The target is the SRCR domain of human SCART1 (scavenger receptor cysteine-rich domain-containing protein).

Target sequence: LRLREGQSRCDGRVEVSLDGVWGRVLDDAWDLRGAGVVCRQLGCRGAQQAYDAPAPSRGSVQVALSRVRCLGTETRLTQCNVSATLQEPAGTSRDAGVVCS

Starting nanobody, numbered sequentially along its chain: EVQLVESGGGLVQPGGSLRLSCAASGRTFSTYAMAWFRQAPGQEREFVAGILSKSGMQLYADSVRGRFTNSRDNSKNTLYLQMNSLRAEDTAVYYCAAIFPVDDDPDSPPELEYYWGQGTLVTVSS

Here is the predicted structure of the unmutated complex.
């Protein structure tokens, strides 16, 4: 798990490692519960913001979590109720972003 | 090279079940994932289900999650897709895929290379 294109290690666009391949997190209802799991997993403080980030301009887009539903208590993002894809998403999907405290 | 042969497609009523098989041969041990994709007429091919080779993590598209179960028998090099609670929108040609990492430039993001079977038709119709 890592954050990209942010001002610090604790804010930015969420990426998840799936068997060593960095994937995107695409979710149409991204919320503070998922953001909280991300911030906690990274050793950052709690989530201040969950936002829609612009898609990366370059890099692999062949792996993604396509829906993420967290209770908020999970210790890792992949333990949430997730759906995924192993192909480039069609259309104008938006990436999950976080700002941790 | 890897060869993939799908079987098990057919006509089934809505709410019914069907089990697809994919026999894999050749270079099967270095995959990143084995997966099922499908393509309905006039639509782009879409991901259905996959199993990551290293961890065994199962991935599902949201549209099939809870209804389809992907599994793999490594002793037979065979991938299975159990499809339950089938709906008309599941009608498609289903393709098995072997997915490999492309490691030709360490300075680039990793890319995946896909090998496809010929497909098996599933029709869900009353």
């Amino acid at each position: 798990l890592r954050l990209r294109e942010g001002q610090s290690r604790c804010d930015g666009r969420v990426e998840v490692s799936l068997d060593g391949v960095w994937g995107r997190v695409l979710d149409d209802a991204w919320d503070l519960r998922g953001a909280g799991v991300v911030c906690r997993q990274l050793g950052c403080r709690g989530a201040q913001q969950a936002y829609d980030a612009p898609a990366p301009s370059r890099g692999s887009v062949q792996v993604a979590l396509s829906r993420v539903r967290c209770l908020g208590t999970e210790t890792r993002l992949t333990q949430c109720n997730v759906s995924a894809t192993l192909q480039e998403p069609a259309g104008t999907s938006r990436d999950a972003g976080v700002v941790c405290s | 090279e890897v060869q993939l042969v799908e079987s098990g497609g057919g006509l089934v009523q809505p709410g019914g079940s069907l089990r697809l098989s994919c026999a894999a041969s050749g270079r099967t041990f270095s995959t990143y994932a084995m997966a099922w994709f499908r393509q309905a007429p006039g639509q782009e091919r879409e991901f259905v289900a996959g199993i990551l080779s290293k961890s065994g993590m199962q991935l599902y598209a949201d549209s099939v999650r809870g209804r389809f179960t992907n599994s793999r028998d490594n002793s037979k090099n065979t991938l299975y897709l159990q499809m339950n609670s089938l709906r008309a929108e599941d009608t498609a040609v289903y393709y098995c895929a072997a997915i490999f990492p492309v490691d030709d430039d360490p300075d680039s993001p990793p890319e995946l290379e896909y090998y496809w079977g010929q497909g098996t038709l599933v029709t869900v119709s009353s």

Every structure and effect on binding here comes from a prediction, and none has been measured.

Do P110R and L112I give the target a stronger partner than the starting design? In the binder's CDR3 loop, Pro110 grazes target Ser60, while Leu112 rests against target Gln62 and hydrogen-bonds to it through its backbone.

No, the prediction is a weaker partner. Arg110 gains little, Ile112 loses the hydrogen bond, and binder Tyr60 loses its backbone bond to target Ala84. Isoleucine branches close to the backbone, which may strain the loop. The starting sequence remains the working design.

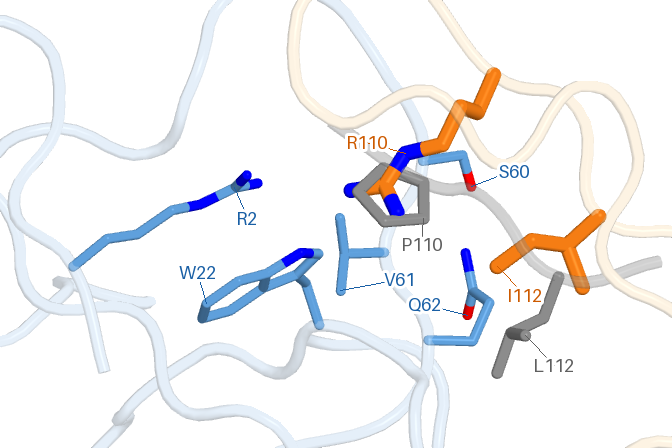
L112I and P110R near target Ser60, Val61 and Gln62, with old side chains gray, new ones orange and target residues blue. Throughout, dashed lines are the polar contacts of just the one model drawn; the text goes by what most predictions agree on, which may be fewer bonds.

Should a variant with L59E and L112F bind worse than the working design? Binder Leu59, in CDR2, lies against target Ala84 and Leu86, and Leu112 holds target Gln62.

Yes, it is predicted to bind far worse, and no reliable placement emerges. Burying a charge against nonpolar residues is a plausible cause, though the bulkier Phe112 could also contribute.

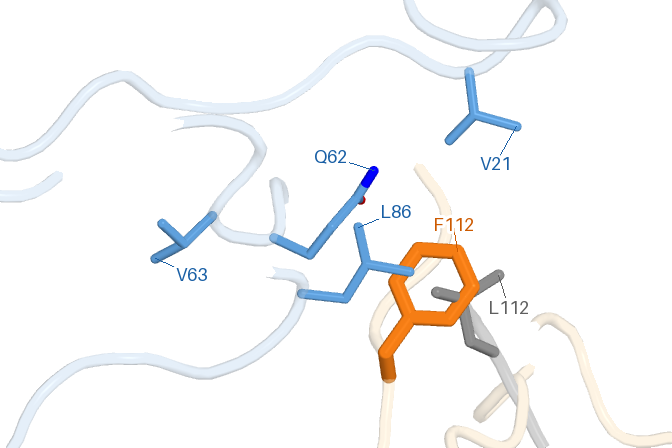
L112F near target Val21, Gln62, Val63 and Leu86.

Does the binder gain or lose affinity with G50D, S55N, M57L and I99H? In CDR2, Gly50 has no lasting contact, Ser55 hydrogen-bonds to target Asp19, and Met57 touches target Leu18 and Thr78. In CDR3, Ile99 meets target Leu86.

It loses a great deal of predicted affinity. The model cannot place this variant with confidence, so contacts offer no explanation. A polar histidine may suit Leu86 poorly, but any of these mutations could be responsible.

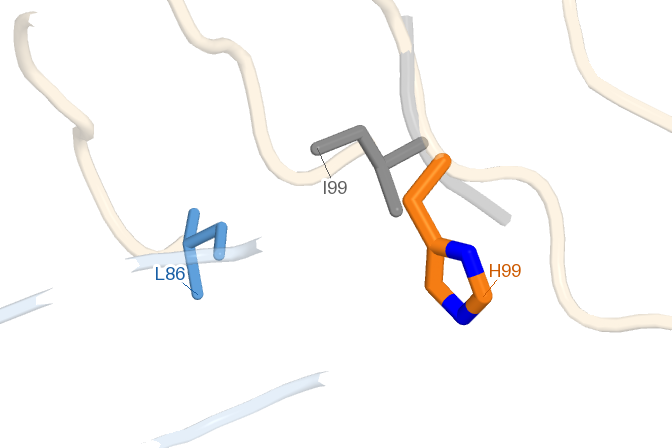
I99H beside target Leu86, overlaid on the earlier pose.

Would a variant carrying L52F, L112M and Y114S bind better or worse? Binder Leu52 covers target Leu18 and Asp19, Leu112 holds target Gln62, and Tyr114 hydrogen-bonds to the backbone of target Leu86.

Worse; predicted binding drops. The binder shifts, with Phe52 trading Leu18 for target Val63 and Met112 spreading onto target Val21 and Val61. Ser114 no longer reaches Leu86, and binder Phe37 and Arg45 release target Gln87. The new contacts apparently cannot make up for these losses.

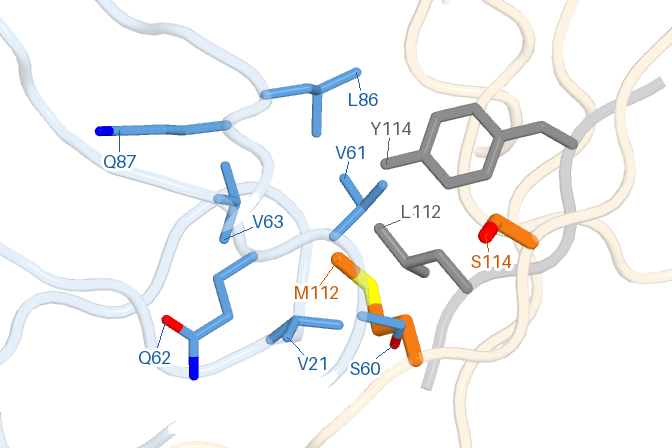
L112M and Y114S near target Val61, Gln62, Leu86 and Gln87.

In the model, do P109I, E111D and Y114R tighten or loosen the complex? Binder Pro109 touches target Gly59, Glu111 brushes target Gln62, and Tyr114 bonds to target Leu86.

Neither; the modelled complex is about as tight as before. Ile109 reaches a patch formed by target Glu15, Trp22, Gly23 and Arg24, and Asp111 hydrogen-bonds to target Ser60. Arg114 gives up the Leu86 bond, and binder Phe37 leaves target Gln87. Gains and losses may cancel, and the working design stays.

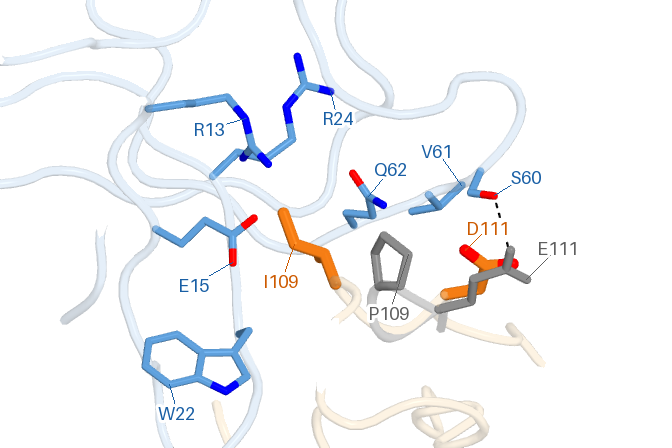
P109I and E111D near target Glu15, Trp22, Arg24 and Ser60.

Do D104Y, P106D, P109F and E111D make a stronger partner for the target? Binder Asp104 and Pro106 have no consistent contact, Pro109 touches target Gly59, and Glu111 skims target Gln62.

Yes, a stronger partner is predicted, and all four mutations enter the working design. Phe109 lies across target Glu15, Trp22, Gly23, Arg24, Pro56 and Val61, while the other new residues touch little or nothing. A broad ring covering this patch is the likeliest source of the gain, although this step does not isolate it.

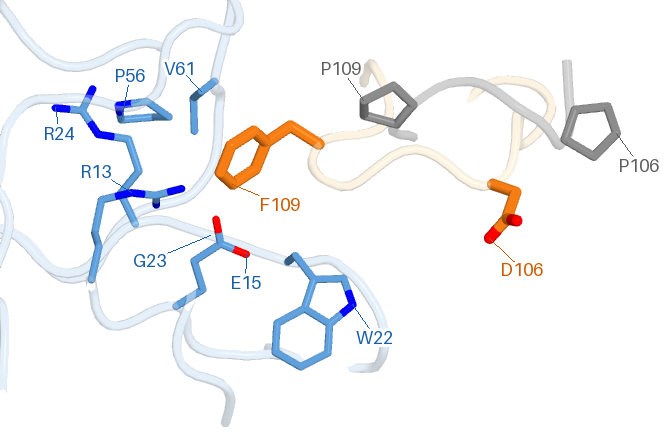
P109F and P106D near target Glu15, Trp22, Arg24, Pro56 and Val61.

Should the combination of A35P, L59D, S108T and L112Q bind worse than the working design? Binder Ala35 grazes target Leu86, and Ser108 grazes target Arg2, Trp22 and Arg58. Leu59 sits on target Ala84 and Leu86, and Leu112 on target Gln62.

Yes, far worse by prediction, with no trustworthy pose. An acid at binder position 59 again faces nonpolar surface, and proline may distort the strand at 35. Both variants with an acid at 59 also alter Leu112, so the causes cannot be separated.

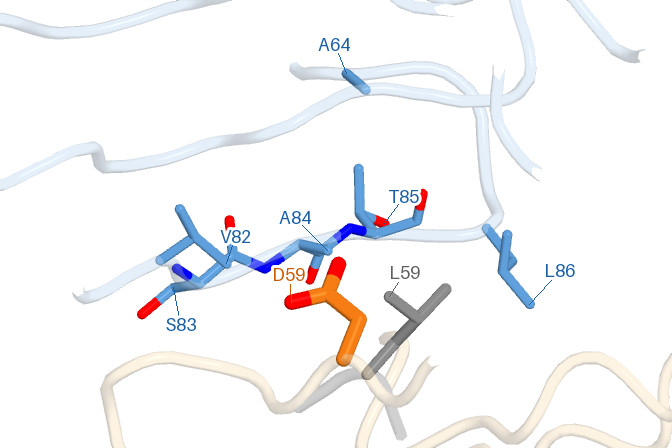
L59D near target Ala84, Thr85 and Leu86, overlaid on the earlier pose.

Is affinity gained or lost with D111E and Y114H? Binder Asp111 only brushes target Gln62, whereas Tyr114 leans on it and hydrogen-bonds to the backbone of target Leu86.

Predicted affinity is lost. Glu111 stays peripheral, and His114 keeps only a faint contact with Leu86. Histidine is probably too short to bridge the two target residues as tyrosine does.

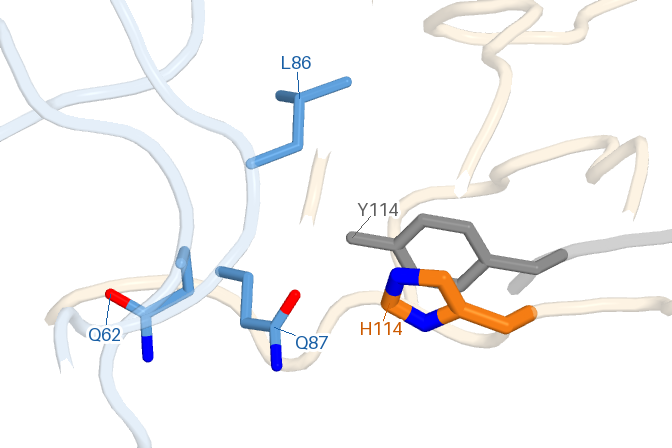
Y114H near target Gln62, Leu86 and Gln87.

Does a variant with A35F and K54F bind better or worse? Binder Ala35 just reaches target Leu86, and Lys54 lies against target Asp19, bonding to it through its backbone.

Much worse, the model predicts. Phe54 keeps those contacts but removes a positive charge beside the aspartate. Phe35 makes only glancing contacts, while binder Phe37 and Arg45 lose target Gln87, which suggests that the added bulk pushes the framework away.

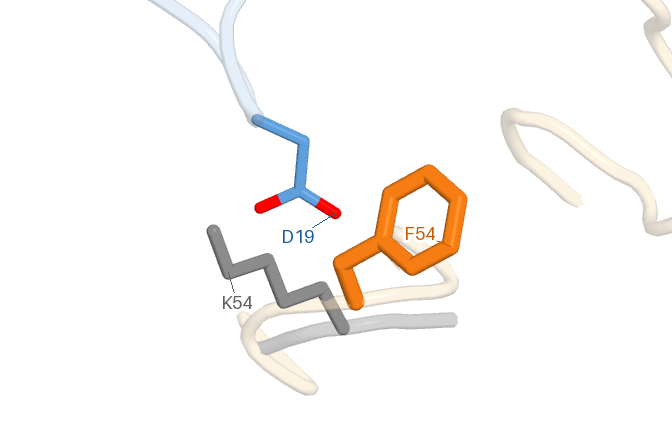
K54F beside target Asp19.

Do P101V and S108E tighten or loosen the modelled complex? Binder Pro101 has no stable contact, and Ser108 lightly touches target Arg2, Trp22 and Arg58.

They tighten it in the model, and both join the working design. Glu108 forms a salt bridge with Arg58, and Val101 begins to touch target Val21. An acid plausibly suits this arginine-rich edge of the target, though the valine may help too.

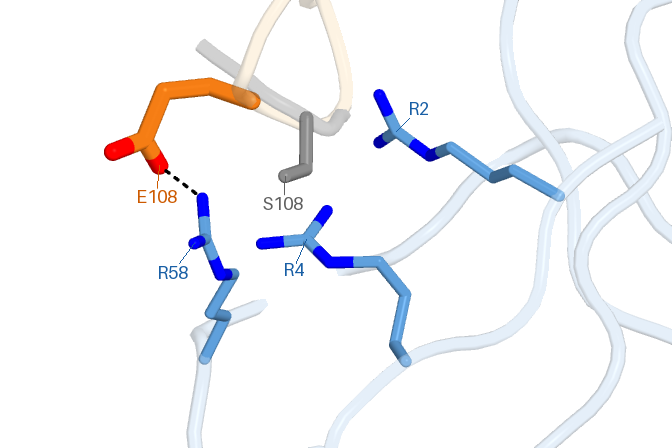
S108E near target Arg2, Arg4 and Arg58.

Does the target get a stronger partner from Y32W, L52K and F109V? Binder Tyr32, in CDR1, hydrogen-bonds to the backbone of target Leu18 and touches target Asp19 and Val21. Leu52 covers Leu18 and Asp19, and Phe109 fills the patch around target Trp22.

No, a far weaker one is predicted. Trp32 broadens its contacts and Lys52 keeps the old ones, but Val109 retreats to target Gly59, Ser60 and Val61. Uncovering the Trp22 patch is the most visible loss and a likely cause.

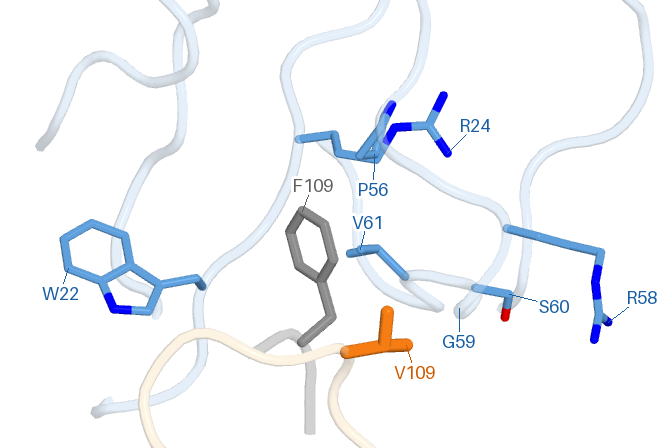
F109V near target Trp22, Arg24, Gly59, Ser60 and Val61.

Should we expect worse binding from L52G, S53G, V101A and D111S? Binder Leu52 rests on target Leu18 and Asp19, while Ser53, Val101 and Asp111 skim target Asp19, Val21 and Gln62, respectively.

Yes, the expected binding is far worse. Gly53 adds a backbone bond to Asp19, but Gly52 leaves Leu18, Ser111 loses contact, and binder Tyr32 comes away from the same target turn. Adjacent glycines probably cost both buried surface and loop rigidity.

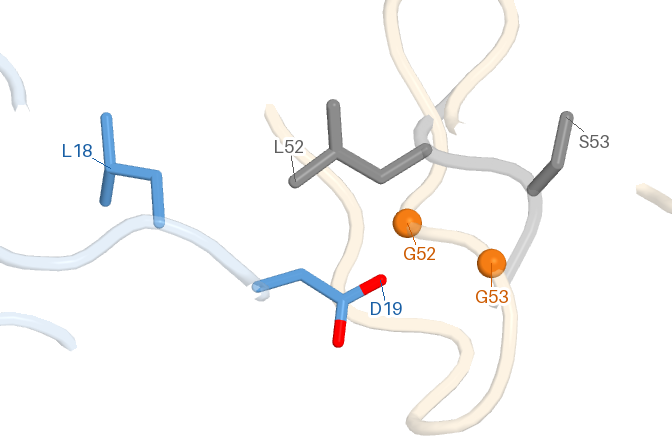
L52G and S53G near target Leu18 and Asp19.

Does the variant with Y32F and D106P gain or lose affinity? Binder Tyr32 bonds to target Leu18 and touches target Asp19 and Val21. The backbone of Asp106 now hydrogen-bonds to target Arg2 and Trp22.

Neither; predicted affinity is roughly conserved, and the working design is unchanged. Phe32 keeps only Val21, while Pro106 preserves the backbone bonds. This suggests that the tyrosine hydroxyl and the aspartate side chain are dispensable.

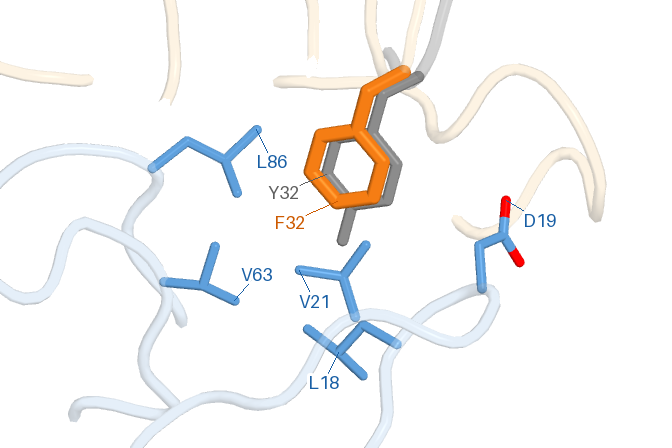
Y32F near target Leu18, Asp19 and Val21.

Would a variant with Y32N and Y114M hold the target more or less firmly than the working design? Binder Tyr32 spans target Leu18, Asp19 and Val21, and Tyr114 hydrogen-bonds to both target Gln62 and the Leu86 backbone.

Less firmly; predicted binding drops sharply. Asn32 abandons Val21, Met114 finds no steady partner, and binder Phe47 loses target Gln87. The missing nonpolar cover on Val21 and the lost Tyr114 bonds probably both matter.

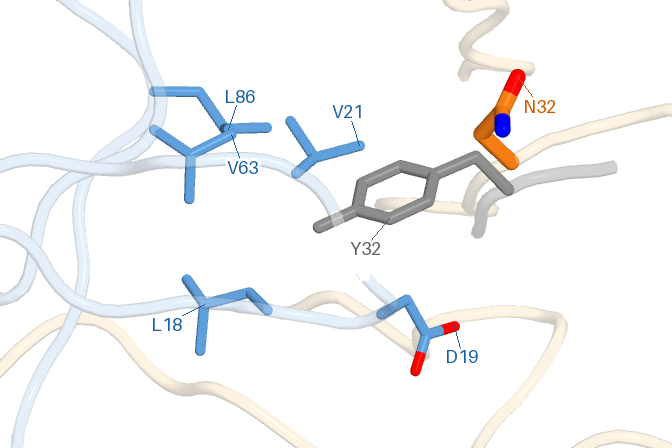
Y32N near target Leu18, Asp19 and Val21.

Is the modelled complex tighter or looser with S30G, Y32L and Q58E? Binder Ser30 and Gln58 have no regular contact, while Tyr32 meets target Leu18, Asp19 and Val21.

It is tighter in the model, and the working design takes all three. Leu32 touches only Val21, but binder Val101 and Tyr104 now settle against that valine too, and Tyr104 bonds to the backbone of target Trp22. A compact leucine may let CDR3 close in. Gly30 and Glu58 make no lasting contact, though indirect effects are possible.

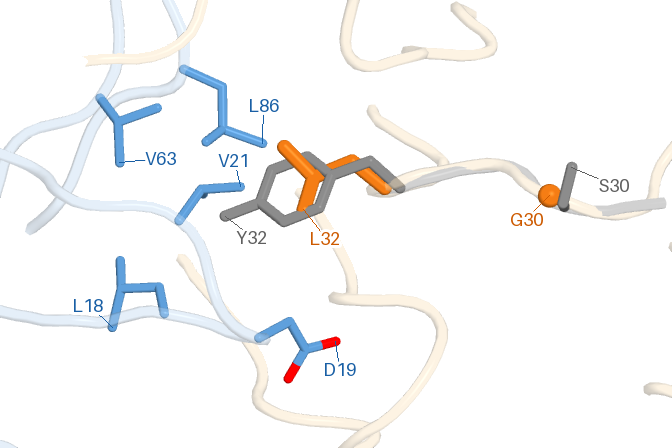
Y32L and S30G near target Leu18, Asp19 and Val21.

Would L52N, M57T, D111Q and L112V offer the target a stronger partner? Binder Leu52 and Met57 share target Leu18, Asp111 now forms a salt bridge with target Arg58, and Leu112 holds target Gln62.

No, the predicted partner is much weaker. The binder adopts a different pose, with Val112 on Leu18, Asn52 grazing target Leu86, and Thr57 and Gln111 out of contact. Removing nonpolar cover and a charge pair together probably undermines the original arrangement.

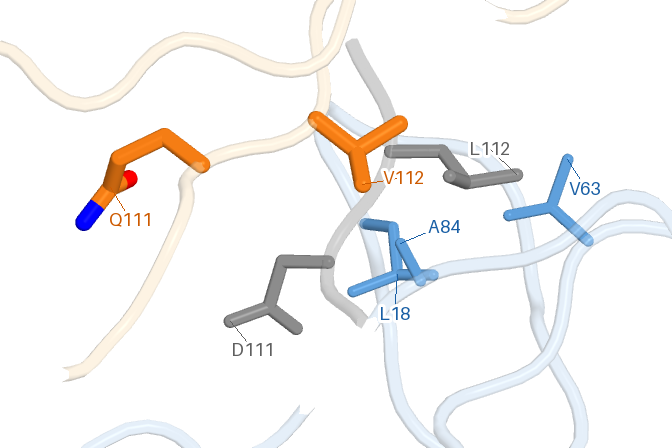
L112V and D111Q near target Leu18, Val63 and Ala84.

Should a binder with F109I, L112F and Y114P bind worse than the working design? In that design, Phe109 covers the target's Trp22 patch and bonds to target Arg58 through its backbone. Leu112 holds target Gln62, and Tyr114 links Gln62 to target Leu86.

Yes, the variant is expected to bind far worse. Ile109 retains part of the patch but loses target Pro56 and Arg58. Phe112 moves its backbone bond to target Ser60, Pro114 loses contact, and the framework slips from target Gln87. Several anchors seem to weaken together.

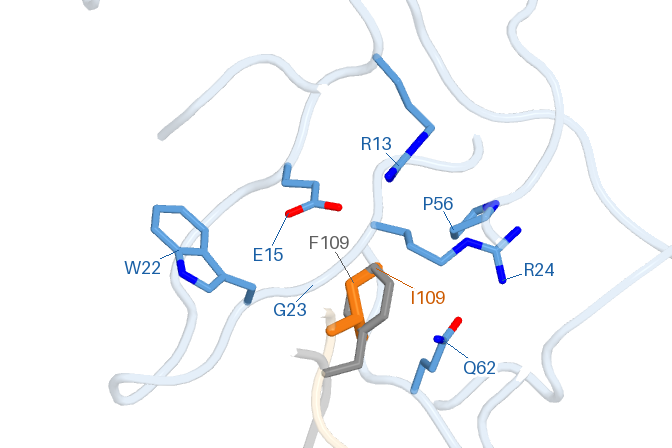
F109I near target Glu15, Trp22, Arg24 and Pro56.

Do L32M, V101I and F109S bring a gain or a loss of affinity? Binder Leu32 and Val101 both press on target Val21, and Phe109 spans the target's Trp22 patch.

They bring a large predicted loss. Ile101 stays on Val21, Met32 moves to target Val63, and Ser109 has no persistent contact. A small polar side chain cannot cover the patch, which is probably the main cost.

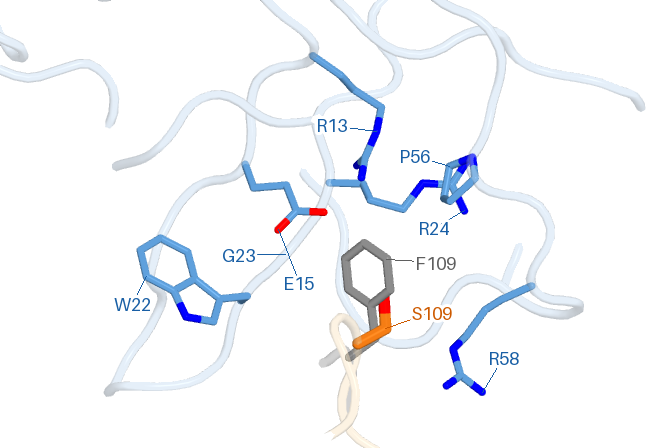
F109S near target Glu15, Trp22, Arg24 and Arg58.

With L32F and K54D, is binding better or worse? Binder Leu32 touches target Val21, and Lys54 lies beside target Asp19, bonding to it through its backbone.

Far worse, according to the prediction. Phe32 adds contacts with Asp19 and target Val63, but Asp54, despite keeping the backbone bond, puts a negative charge next to Asp19. Phenylalanine at 32 is tolerated in an earlier step, so repulsion is the likelier cause.

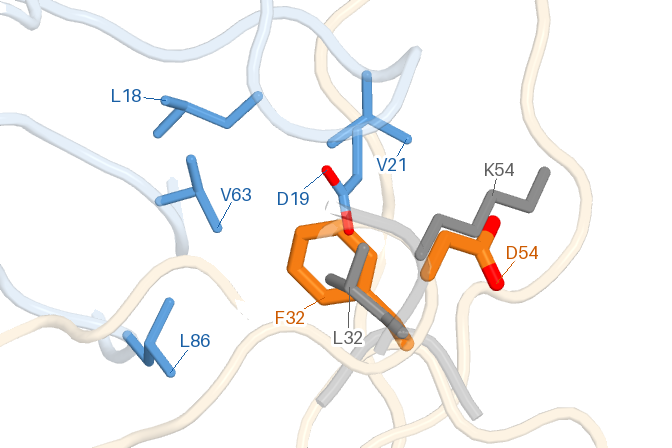
L32F and K54D near target Asp19, Val21 and Val63.

The best design overall carries S30G, Y32L, Q58E, P101V, D104Y, P106D, S108E, P109F and E111D. It is predicted to bind far better than the start, with a confidently modelled interface.

Final sequence: EVQLVESGGGLVQPGGSLRLSCAASGRTFGTLAMAWFRQAPGQEREFVAGILSKSGMELYADSVRGRFTNSRDNSKNTLYLQMNSLRAEDTAVYYCAAIFVVDYDDDEFPDLEYYWGQGTLVTVSS

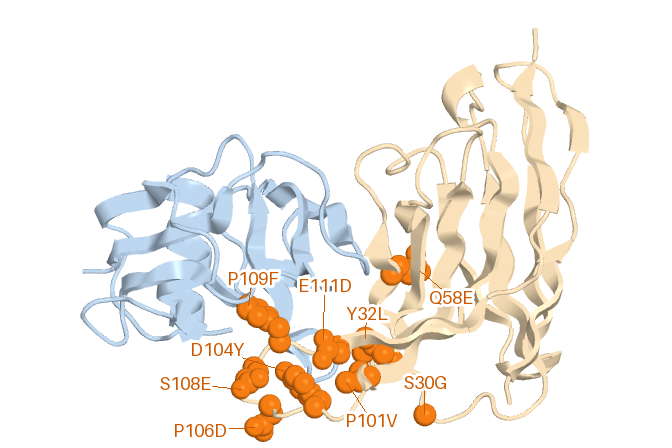
The final complex, with the target pale blue, the binder pale orange and the mutated side chains as orange spheres.

The predictions favor a large aromatic residue at binder position 109 to cover the target's Trp22 patch, and a nonpolar cluster of Leu32, Val101 and Tyr104 around target Val21. They favor nearby acids for target Arg58, with Asp111 rather than Glu108 holding the salt bridge in the final model.

They also favor keeping much of the original interface. Binder Leu52 and Met57 cover target Leu18, Lys54 and Ser55 hold target Asp19, and Leu59 and Ile99 meet target Leu86. Binder Leu112 and Tyr114 hold target Gln62, with the tyrosine also bonding to Leu86. In the framework, Phe37, Arg45 and Phe47 grip target Gln87, while Tyr60, Asp62 and Arg65 hydrogen-bond along the target strand from Asn81 to Ala84.

The predictions disfavor acids at binder positions 54 and 59, small residues at 52, 109 and 114, bulk or proline at 35, and replacing Leu112. Because every step combines mutations, each of these preferences remains an inference.